# Exploring the interface between an antibody and a Nostoc TonB domain protein

The starting design is an antibody Fv modelled against the strands and helical surface of a TonB C-terminal domain-containing protein from an unclassified Nostoc.

Target: MFDLTQHLEQLNFPSGFSGEIVFEFTLNKGRVGRVVLDEKASTLKDAVVVEKIKRSLLLWRVHPSTTGKVILTLHLHV

Starting design: VH: QVQLQQSGPEDVKPGASVKISCKASGYSITDKFSNWNWVKQSPGKGLEWLAHIYYDDDTDYNPSLKSRATLTVDKSSSTVYLELRSLTSEDSSVYYCARAYYRDSGFIMDYWGQGTTVTVSS VL: DIVMTQTPSSLPVSLGDQASISCRSSQSLSMSSGSNYLEWYLQKPGQSPKLLIYKVSTRFSGVPDRFSGSGSGTDFTLKISRVEAEDLGIYYCFQNYITSYTFGAGTKLELK

Folding the sequences together gives this model.
Amino acid sequence: MFDLTQHLEQLNFPSGFSGEIVFEFTLNKGRVGRVVLDEKASTLKDAVVVEKIKRSLLLWRVHPSTTGKVILTLHLHV
Amino acid sequence: QVQLQQSGPEDVKPGASVKISCKASGYSITDKFSNWNWVKQSPGKGLEWLAHIYYDDDTDYNPSLKSRATLTVDKSSSTVYLELRSLTSEDSSVYYCARAYYRDSGFIMDYWGQGTTVTVSS
Amino acid sequence: DIVMTQTPSSLPVSLGDQASISCRSSQSLSMSSGSNYLEWYLQKPGQSPKLLIYKVSTRFSGVPDRFSGSGSGTDFTLKISRVEAEDLGIYYCFQNYITSYTFGAGTKLELK
Repeated sequence: MFDLTQHLEQLNFPSGFSGEIVFEFTLNKGRVGRVVLDEKASTLKDAVVVEKIKRSLLLWRVHPSTTGKVILTLHLHV
Repeated sequence: QVQLQQSGPEDVKPGASVKISCKASGYSITDKFSNWNWVKQSPGKGLEWLAHIYYDDDTDYNPSLKSRATLTVDKSSSTVYLELRSLTSEDSSVYYCARAYYRDSGFIMDYWGQGTTVTVSS
Repeated sequence: DIVMTQTPSSLPVSLGDQASISCRSSQSLSMSSGSNYLEWYLQKPGQSPKLLIYKVSTRFSGVPDRFSGSGSGTDFTLKISRVEAEDLGIYYCFQNYITSYTFGAGTKLELK
């Protein structure tokens, strides 16, 4: 239930998108706080796709002892 | 239009507890992309962020509260509560609630209540 | 905790003046991707605080364009190009980058 891959696999995306999306986000006691697109590192920056992933990350929960910063690279082929 | 209506002024003695409320209207308090904040304002010290609570009761507290505070949400009445225990004169302040809504890459406090004055008198 | 230092504590002005308020943080408010998490609030006399600017330079809805924010890392500035009477009050910077979030001590914008 805390697996990020399984959490994100529930998302449906419009077809025709391909590339890498890089996010930097914070974890505060197992909850996602700040989610920022790394525009320089990302090849796919579509606003709809990016926002959908950001909102999904805000609902993702991990063990409450987890605090820190995470770099997430997604390889999307739809 | 989102409106936050707070409970009225409180006069209490040192060592007592107070529970202040913040009723939200025009907005769903169960929205997953909002959190509910409390901010203290004391004379000479300005504003101090105290705590926030999410739709699923997850909370973060400023350590300055020294575990004396509890935030709760009553979904049936659309009301957020701040309980402060073991009050001292340093707790005499105006307490604001604020909705923070997810915008861009973070939460911003876009709507504020009118404030609740708490006076702790010896 | 991140300490937010505002200067000046009081800023006397005449209407029509340009005003500039400084905020310095004890730690960088920047994510590695470049975003900075610094907000400005105005509290007019007898009122609740109101959000003016978030993410350093983005004006909140309804905020006049005479308000502008700038800066990055640890040094941030709020400017008012032509002060109006409705702009008087106390300005607070606020970091919402790392819990516990913290405000500056405030800058009172007041008439000479």

Numbering is sequential along each chain. Heavy-chain CDR-H1 and CDR-H3 rest on the target helix around L58, while the aspartates of CDR-H2 pair with target K29, R31 and R61. The light chain covers target strand residues E24, R34 and V36.

Every structure and binding effect here is computed, not measured. Each mutant is built on and compared with the parent, the best design so far.

## Heavy-chain K32E + Y102H

Both swaps face the helix: K32 in CDR-H1 lies against target L59, and Y102 in CDR-H3 against L58. Predicted binding is reduced. The mutant has no reliable pose, so contacts cannot show whether the reversed charge or the smaller ring is responsible.

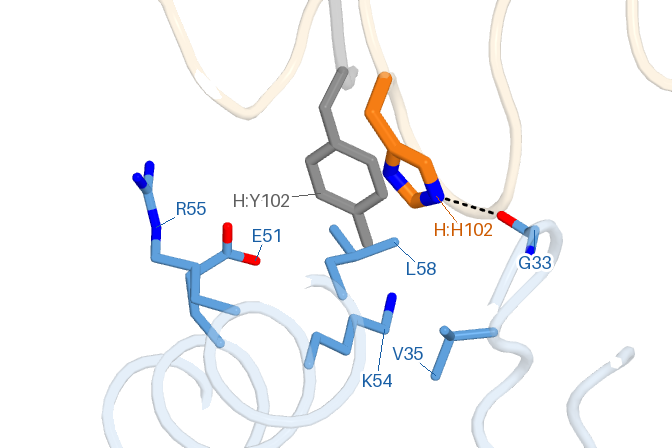
Heavy-chain Y102H, with the old side chain gray, the new one orange, and target residues including K54, R55 and L58 blue. These views use one predicted model apiece and draw its polar contacts as dashes; the description keeps to bonds found in a majority of the models.

## Heavy-chain D56S + D58I

In CDR-H2, D56 forms salt bridges with target R31 and R61, and D58 also pairs with R31. The mutant underperforms badly in silico. Its placement is uncertain, but removing both acids plausibly leaves those arginines without a countercharge.

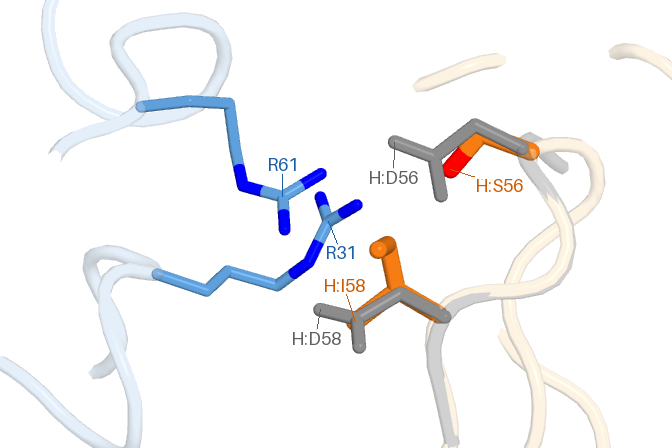
Heavy-chain D56S + D58I laid onto the parent's pose, with target R31 and R61.

## Heavy-chain K32E + light-chain Y37F

Heavy-chain K32 touches target L59, while light-chain Y37 in CDR-L1 rests on R34 and V36. Predicted binding is greatly improved, and this mutant becomes the parent.

Both new residues keep those contacts. Elsewhere, heavy-chain Y102 gains a hydrogen bond to target E51, and heavy-chain D60 settles against K29. Glutamate may suit this basic surface, and phenylalanine may fit beside valine better without a hydroxyl to accommodate. This mutant cannot separate the two effects.

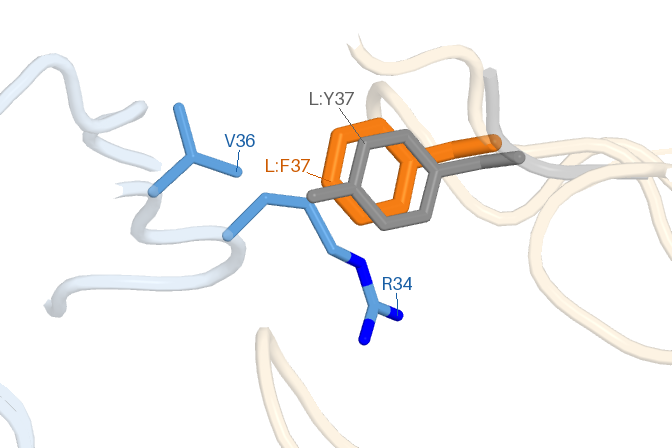
Light-chain Y37F with target R34 and V36.

## Heavy-chain Y102I + D104M

In CDR-H3, Y102 hydrogen-bonds to target E51 and lies along R55 and L58, while D104 forms a salt bridge with K54. The mutant is expected to be a much weaker binder. No dependable pose emerges, though losing a flat ring, a charge or both could loosen the hold on the helix.

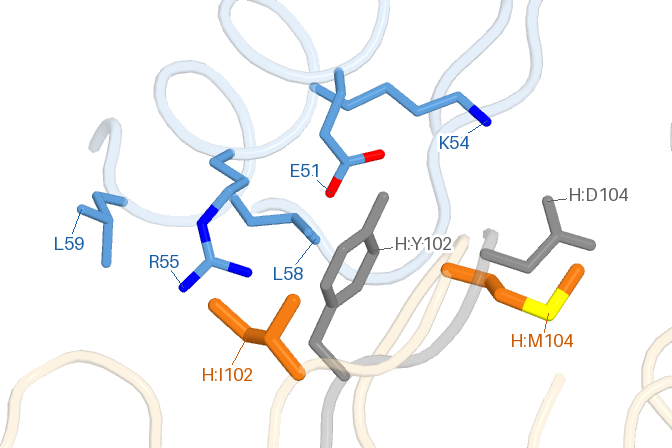
Heavy-chain Y102I + D104M with target E51, K54, R55 and L58.

## Heavy-chain D58E + light-chain S35E

Heavy-chain D58 pairs with target R31, and light-chain S35 in CDR-L1 grazes V36. This mutant underperforms in silico.

E58 keeps the salt bridge and E35 reaches V36, but CDR-H3 loses hydrogen bonds to target E51 and R34. The longer side chains may shift the fit, and a carboxylate is probably a poor neighbour for valine.

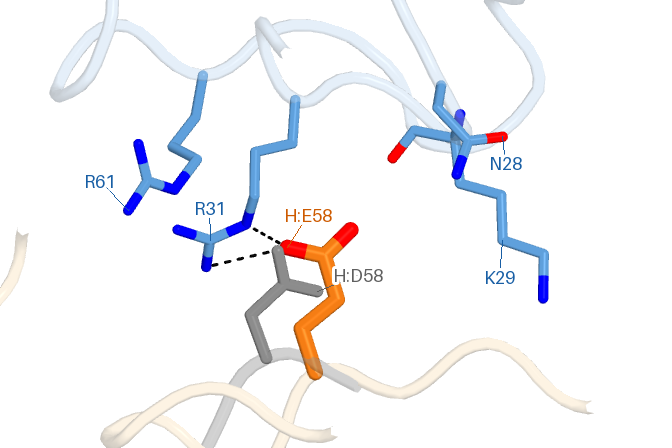
Heavy-chain D58E with target K29, R31 and R61.

## Heavy-chain Y102N + light-chain S32T

Heavy-chain Y102 spans target E51, R55 and L58, while light-chain S32 in CDR-L1 hydrogen-bonds to E24. Predicted binding is sharply reduced.

T32 preserves the bonds to E24, but N102 reaches only L58. Despite new hydrogen bonds elsewhere, CDR-H3 loses its salt bridge to target K54 and its backbone pairing with V35. The missing ring is the likelier cause.

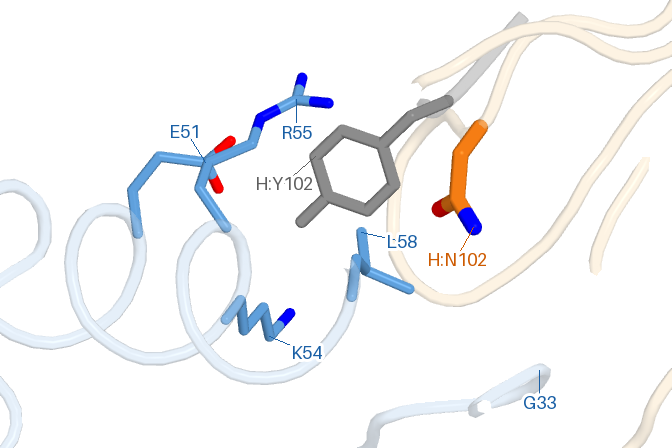
Heavy-chain Y102N with target E51, R55 and L58.

## Heavy-chain D60N + Y102Q

D60 in CDR-H2 forms a salt bridge with target K29, and Y102 lies along the helix. In silico, the mutant underperforms by a wide margin.

N60 only brushes K29, Q102 retains just L58, and the salt bridge to target K54 disappears again. An amide seems a poor substitute for the ring, although the lost charge may contribute.

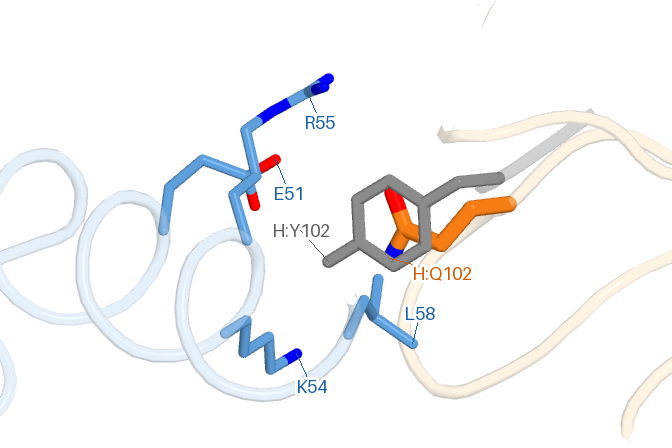
Heavy-chain Y102Q with target E51, K54, R55 and L58.

## Heavy-chain Y61G + S105Y

Y61 in CDR-H2 skims target K29, while S105 in CDR-H3 bonds to the backbone of V35 through both its own backbone and its hydroxyl. Predicted binding is essentially unchanged, so the parent stays.

G61 makes no lasting contact, and Y105 keeps the backbone pairing. That bond needs no particular side chain, which may explain the tolerance.

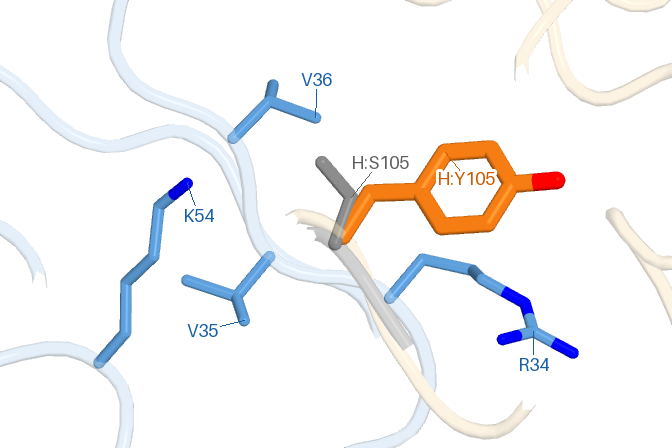
Heavy-chain S105Y with target R34, V35, V36 and K54.

## Light-chain F37Y + T58N

F37 sits against target R34 and V36, whereas T58 in CDR-L2 has no stable target contact. A much weaker binder is expected.

The restored tyrosine touches only R34, and heavy-chain Y102 loses its hold on target E51. Because N58 also stays clear of the target, the hydroxyl at position 37 is the probable cause.

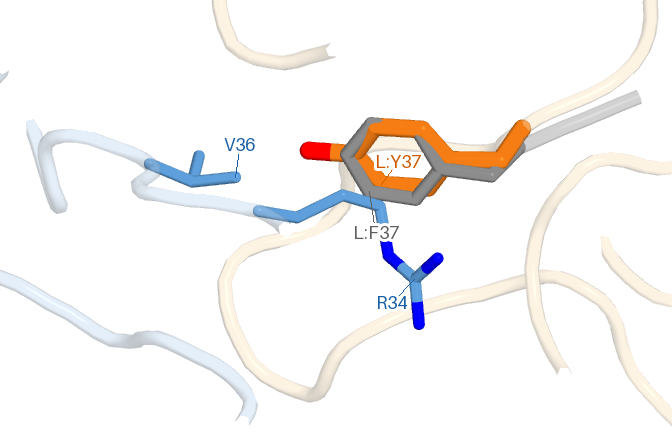
Light-chain F37Y with target R34 and V36.

## Light-chain M31A + I98L

M31 in CDR-L1 lies across target E24, F25 and V36, while I98 in CDR-L3 has no consistent partner. Predicted binding is greatly reduced.

A31 scarcely reaches E24, and the new leucine only grazes target T26 and K69. Heavy-chain contact with target E51 also disappears. Alanine is probably too small to cover the strand surface that methionine fills.

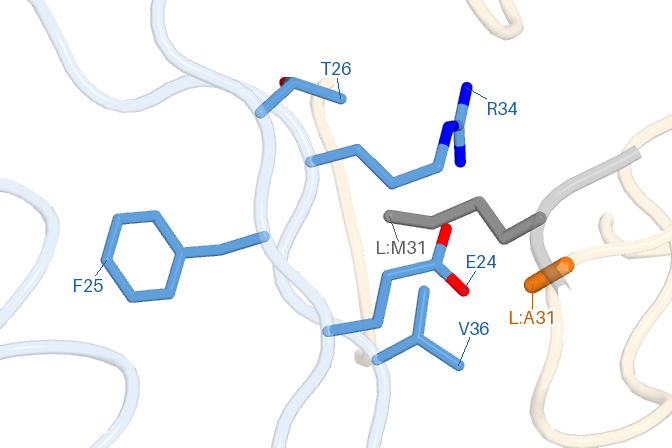
Light-chain M31A with target E24, F25 and V36.

## Light-chain S35L + F37Y

S35 lightly touches target V36, and F37 contacts both V36 and R34. The mutant strongly underperforms the parent in silico.

L35 now rests on V36 and Y37 keeps both partners, so local contacts do not explain the drop. Heavy-chain Y102 again loses target E51, however, suggesting that the added hydroxyl alters how the whole Fv sits. A cost from leucine remains possible.

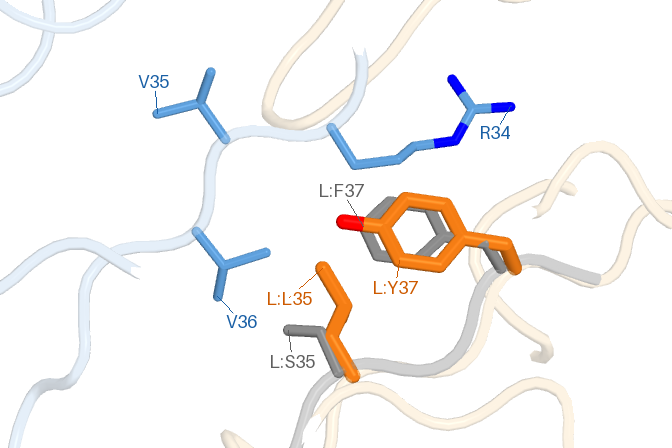
Light-chain S35L + F37Y with target R34, V35 and V36.

## Heavy-chain G106D + light-chain N96Q

Heavy-chain G106 in CDR-H3 just reaches target G33 and R34. Light-chain N96 in CDR-L3 lies against R34 and makes a backbone hydrogen bond to it. The mutant outperforms in silico and becomes the parent.

D106 forms a salt bridge with R34, while Q96 keeps the backbone bond. Light-chain S32 gains a hydrogen bond to target K69, and heavy-chain Y102 trades target E51 for K54, so the E51 contact appears dispensable. The new charge pair is a plausible source of the gain, though neither swap is tested alone.

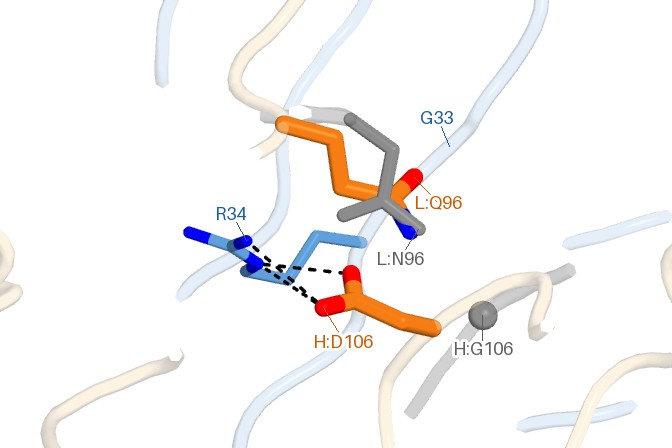
Heavy-chain G106D + light-chain N96Q with target G33 and R34.

## Light-chain S33L + Y97N

S33 in CDR-L1 hydrogen-bonds to target E24 and touches D38, while Y97 in CDR-L3 skims T26, R34 and K69. The mutant performs about like the parent in silico and is not carried forward.

L33 keeps only D38, and N97 has no lasting contact. The lost bonds may be worth little, or a new backbone hydrogen bond from heavy-chain T59 to target K29 may compensate.

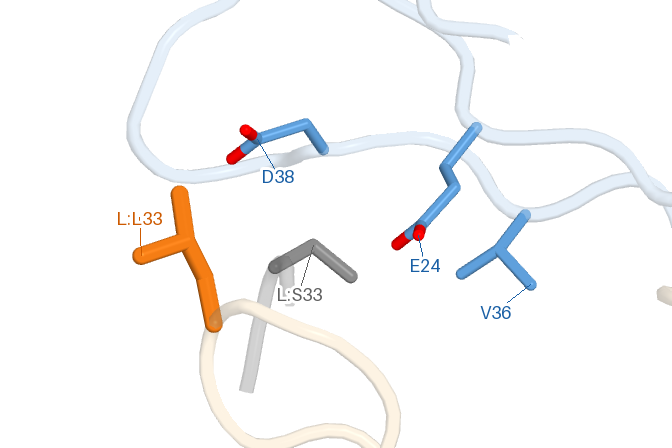
Light-chain S33L with target E24, V36 and D38.

## Heavy-chain D60N + light-chain S32A

Heavy-chain D60 hydrogen-bonds to target N28 and pairs with K29, while light-chain S32 bonds to E24 and K69. Predicted binding holds roughly level, leaving the parent in place.

N60 hydrogen-bonds to both N28 and K29, and A32 retains the backbone bond to E24. A neutral polar group apparently suffices at position 60, which points to Y102Q as the costlier swap in the earlier D60N mutant, albeit on a different parent.

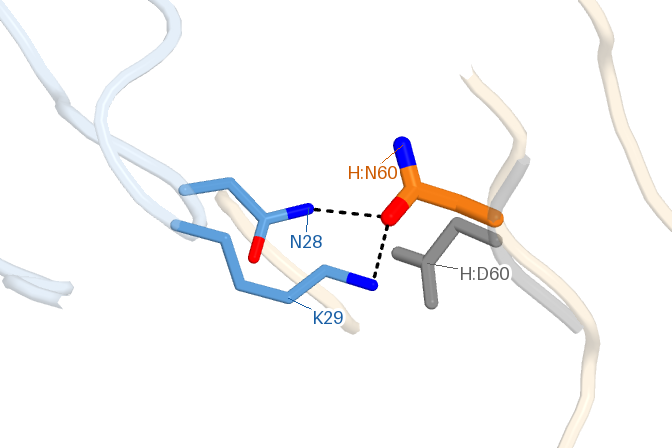
Heavy-chain D60N with target N28 and K29.

## Heavy-chain D104L + light-chain I98M

Heavy-chain D104 holds target K54 through a salt bridge and a backbone hydrogen bond. In this parent, light-chain I98 touches target T26, N28 and G68. The mutant is expected to bind about equally well, and the parent is retained.

L104 keeps the backbone bond, and M98 makes one to N28. The charge at 104 seems optional, hinting that Y102I drove the earlier loss with D104M.

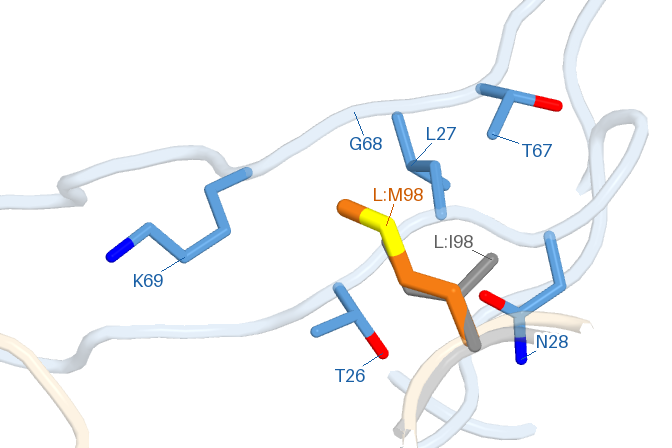
Light-chain I98M with target T26, N28 and G68.

## Heavy-chain Y101M + light-chain Y97F

Both tyrosines make only glancing contact: heavy-chain Y101 in CDR-H3 with target R55, and light-chain Y97 with T26, R34 and K69. Predicted binding is about the same, and neither swap is kept.

M101 has no persistent partner, F97 settles against K69, and light-chain S33 loses a hydrogen bond to target E24. Both swapped positions appear peripheral.

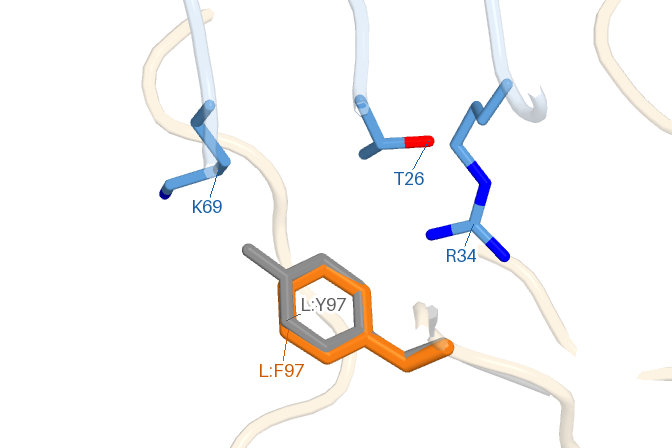
Light-chain Y97F with target T26, R34 and K69.

## Heavy-chain D56T + Y102H

D56 forms a salt bridge with target R31. Y102 now rests on target K54 and L58 and hydrogen-bonds to the backbone of V35. Predicted binding is improved, making this mutant the parent.

T56 hydrogen-bonds to R31. H102 keeps L58, bonds to the backbone of target G33 and makes a backbone hydrogen bond to R55. Elsewhere, heavy-chain E32 gains a salt bridge with target R61, and light-chain Y101 bonds to target N28.

Histidine preserves a flat ring, which may distinguish it from isoleucine, asparagine and glutamine. Yet Y102H underperformed alongside K32E in the starting design, so its value probably depends on the surrounding swaps, and its share here cannot be separated from that of D56T.

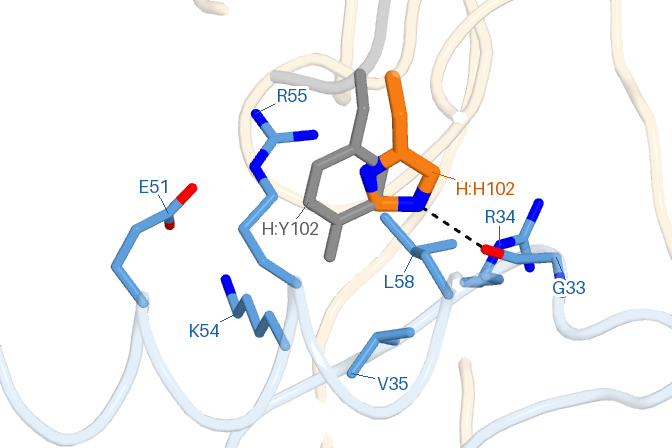
Heavy-chain Y102H with target G33, V35, R55 and L58.

## The resulting design

The best design overall carries heavy-chain K32E + D56T + Y102H + G106D and light-chain Y37F + N96Q. It is expected to be a much stronger binder than the starting design, and its interface is modelled with confidence.

Final design: VH: QVQLQQSGPEDVKPGASVKISCKASGYSITDEFSNWNWVKQSPGKGLEWLAHIYYTDDTDYNPSLKSRATLTVDKSSSTVYLELRSLTSEDSSVYYCARAYHRDSDFIMDYWGQGTTVTVSS VL: DIVMTQTPSSLPVSLGDQASISCRSSQSLSMSSGSNFLEWYLQKPGQSPKLLIYKVSTRFSGVPDRFSGSGSGTDFTLKISRVEAEDLGIYYCFQQYITSYTFGAGTKLELK

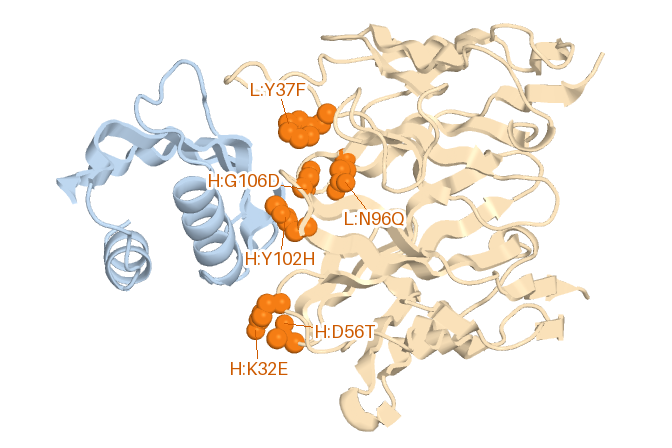
The final complex, with the target pale blue, the binder pale orange and side chains that differ from the start as orange spheres.

## What this target wants from a binder

The predictions favor acids facing the target's arginines: heavy-chain E32, D58 and D106 meet R61, R31 and R34, respectively. Not every charge is needed, since hydrogen-bonding side chains can serve at heavy-chain 56 and 60. Heavy-chain 104 and 105 tolerate quite different side chains that keep their backbone bonds.

On the target's strands, they favor nonpolar cover around V36, from a long side chain at light-chain 31 and phenylalanine at light-chain 37. On the helix, they favor a ring at heavy-chain 102 against target L58, which the untested heavy-chain F33 and F107 also contact.

Because the swaps come in pairs, advice on single positions remains an inference. The predictions argue against tyrosine at light-chain 37, a very small residue at light-chain 31, a non-aromatic residue at heavy-chain 102, glutamates at both heavy-chain 58 and light-chain 35, and removing the acids at heavy-chain 56 and 58 together.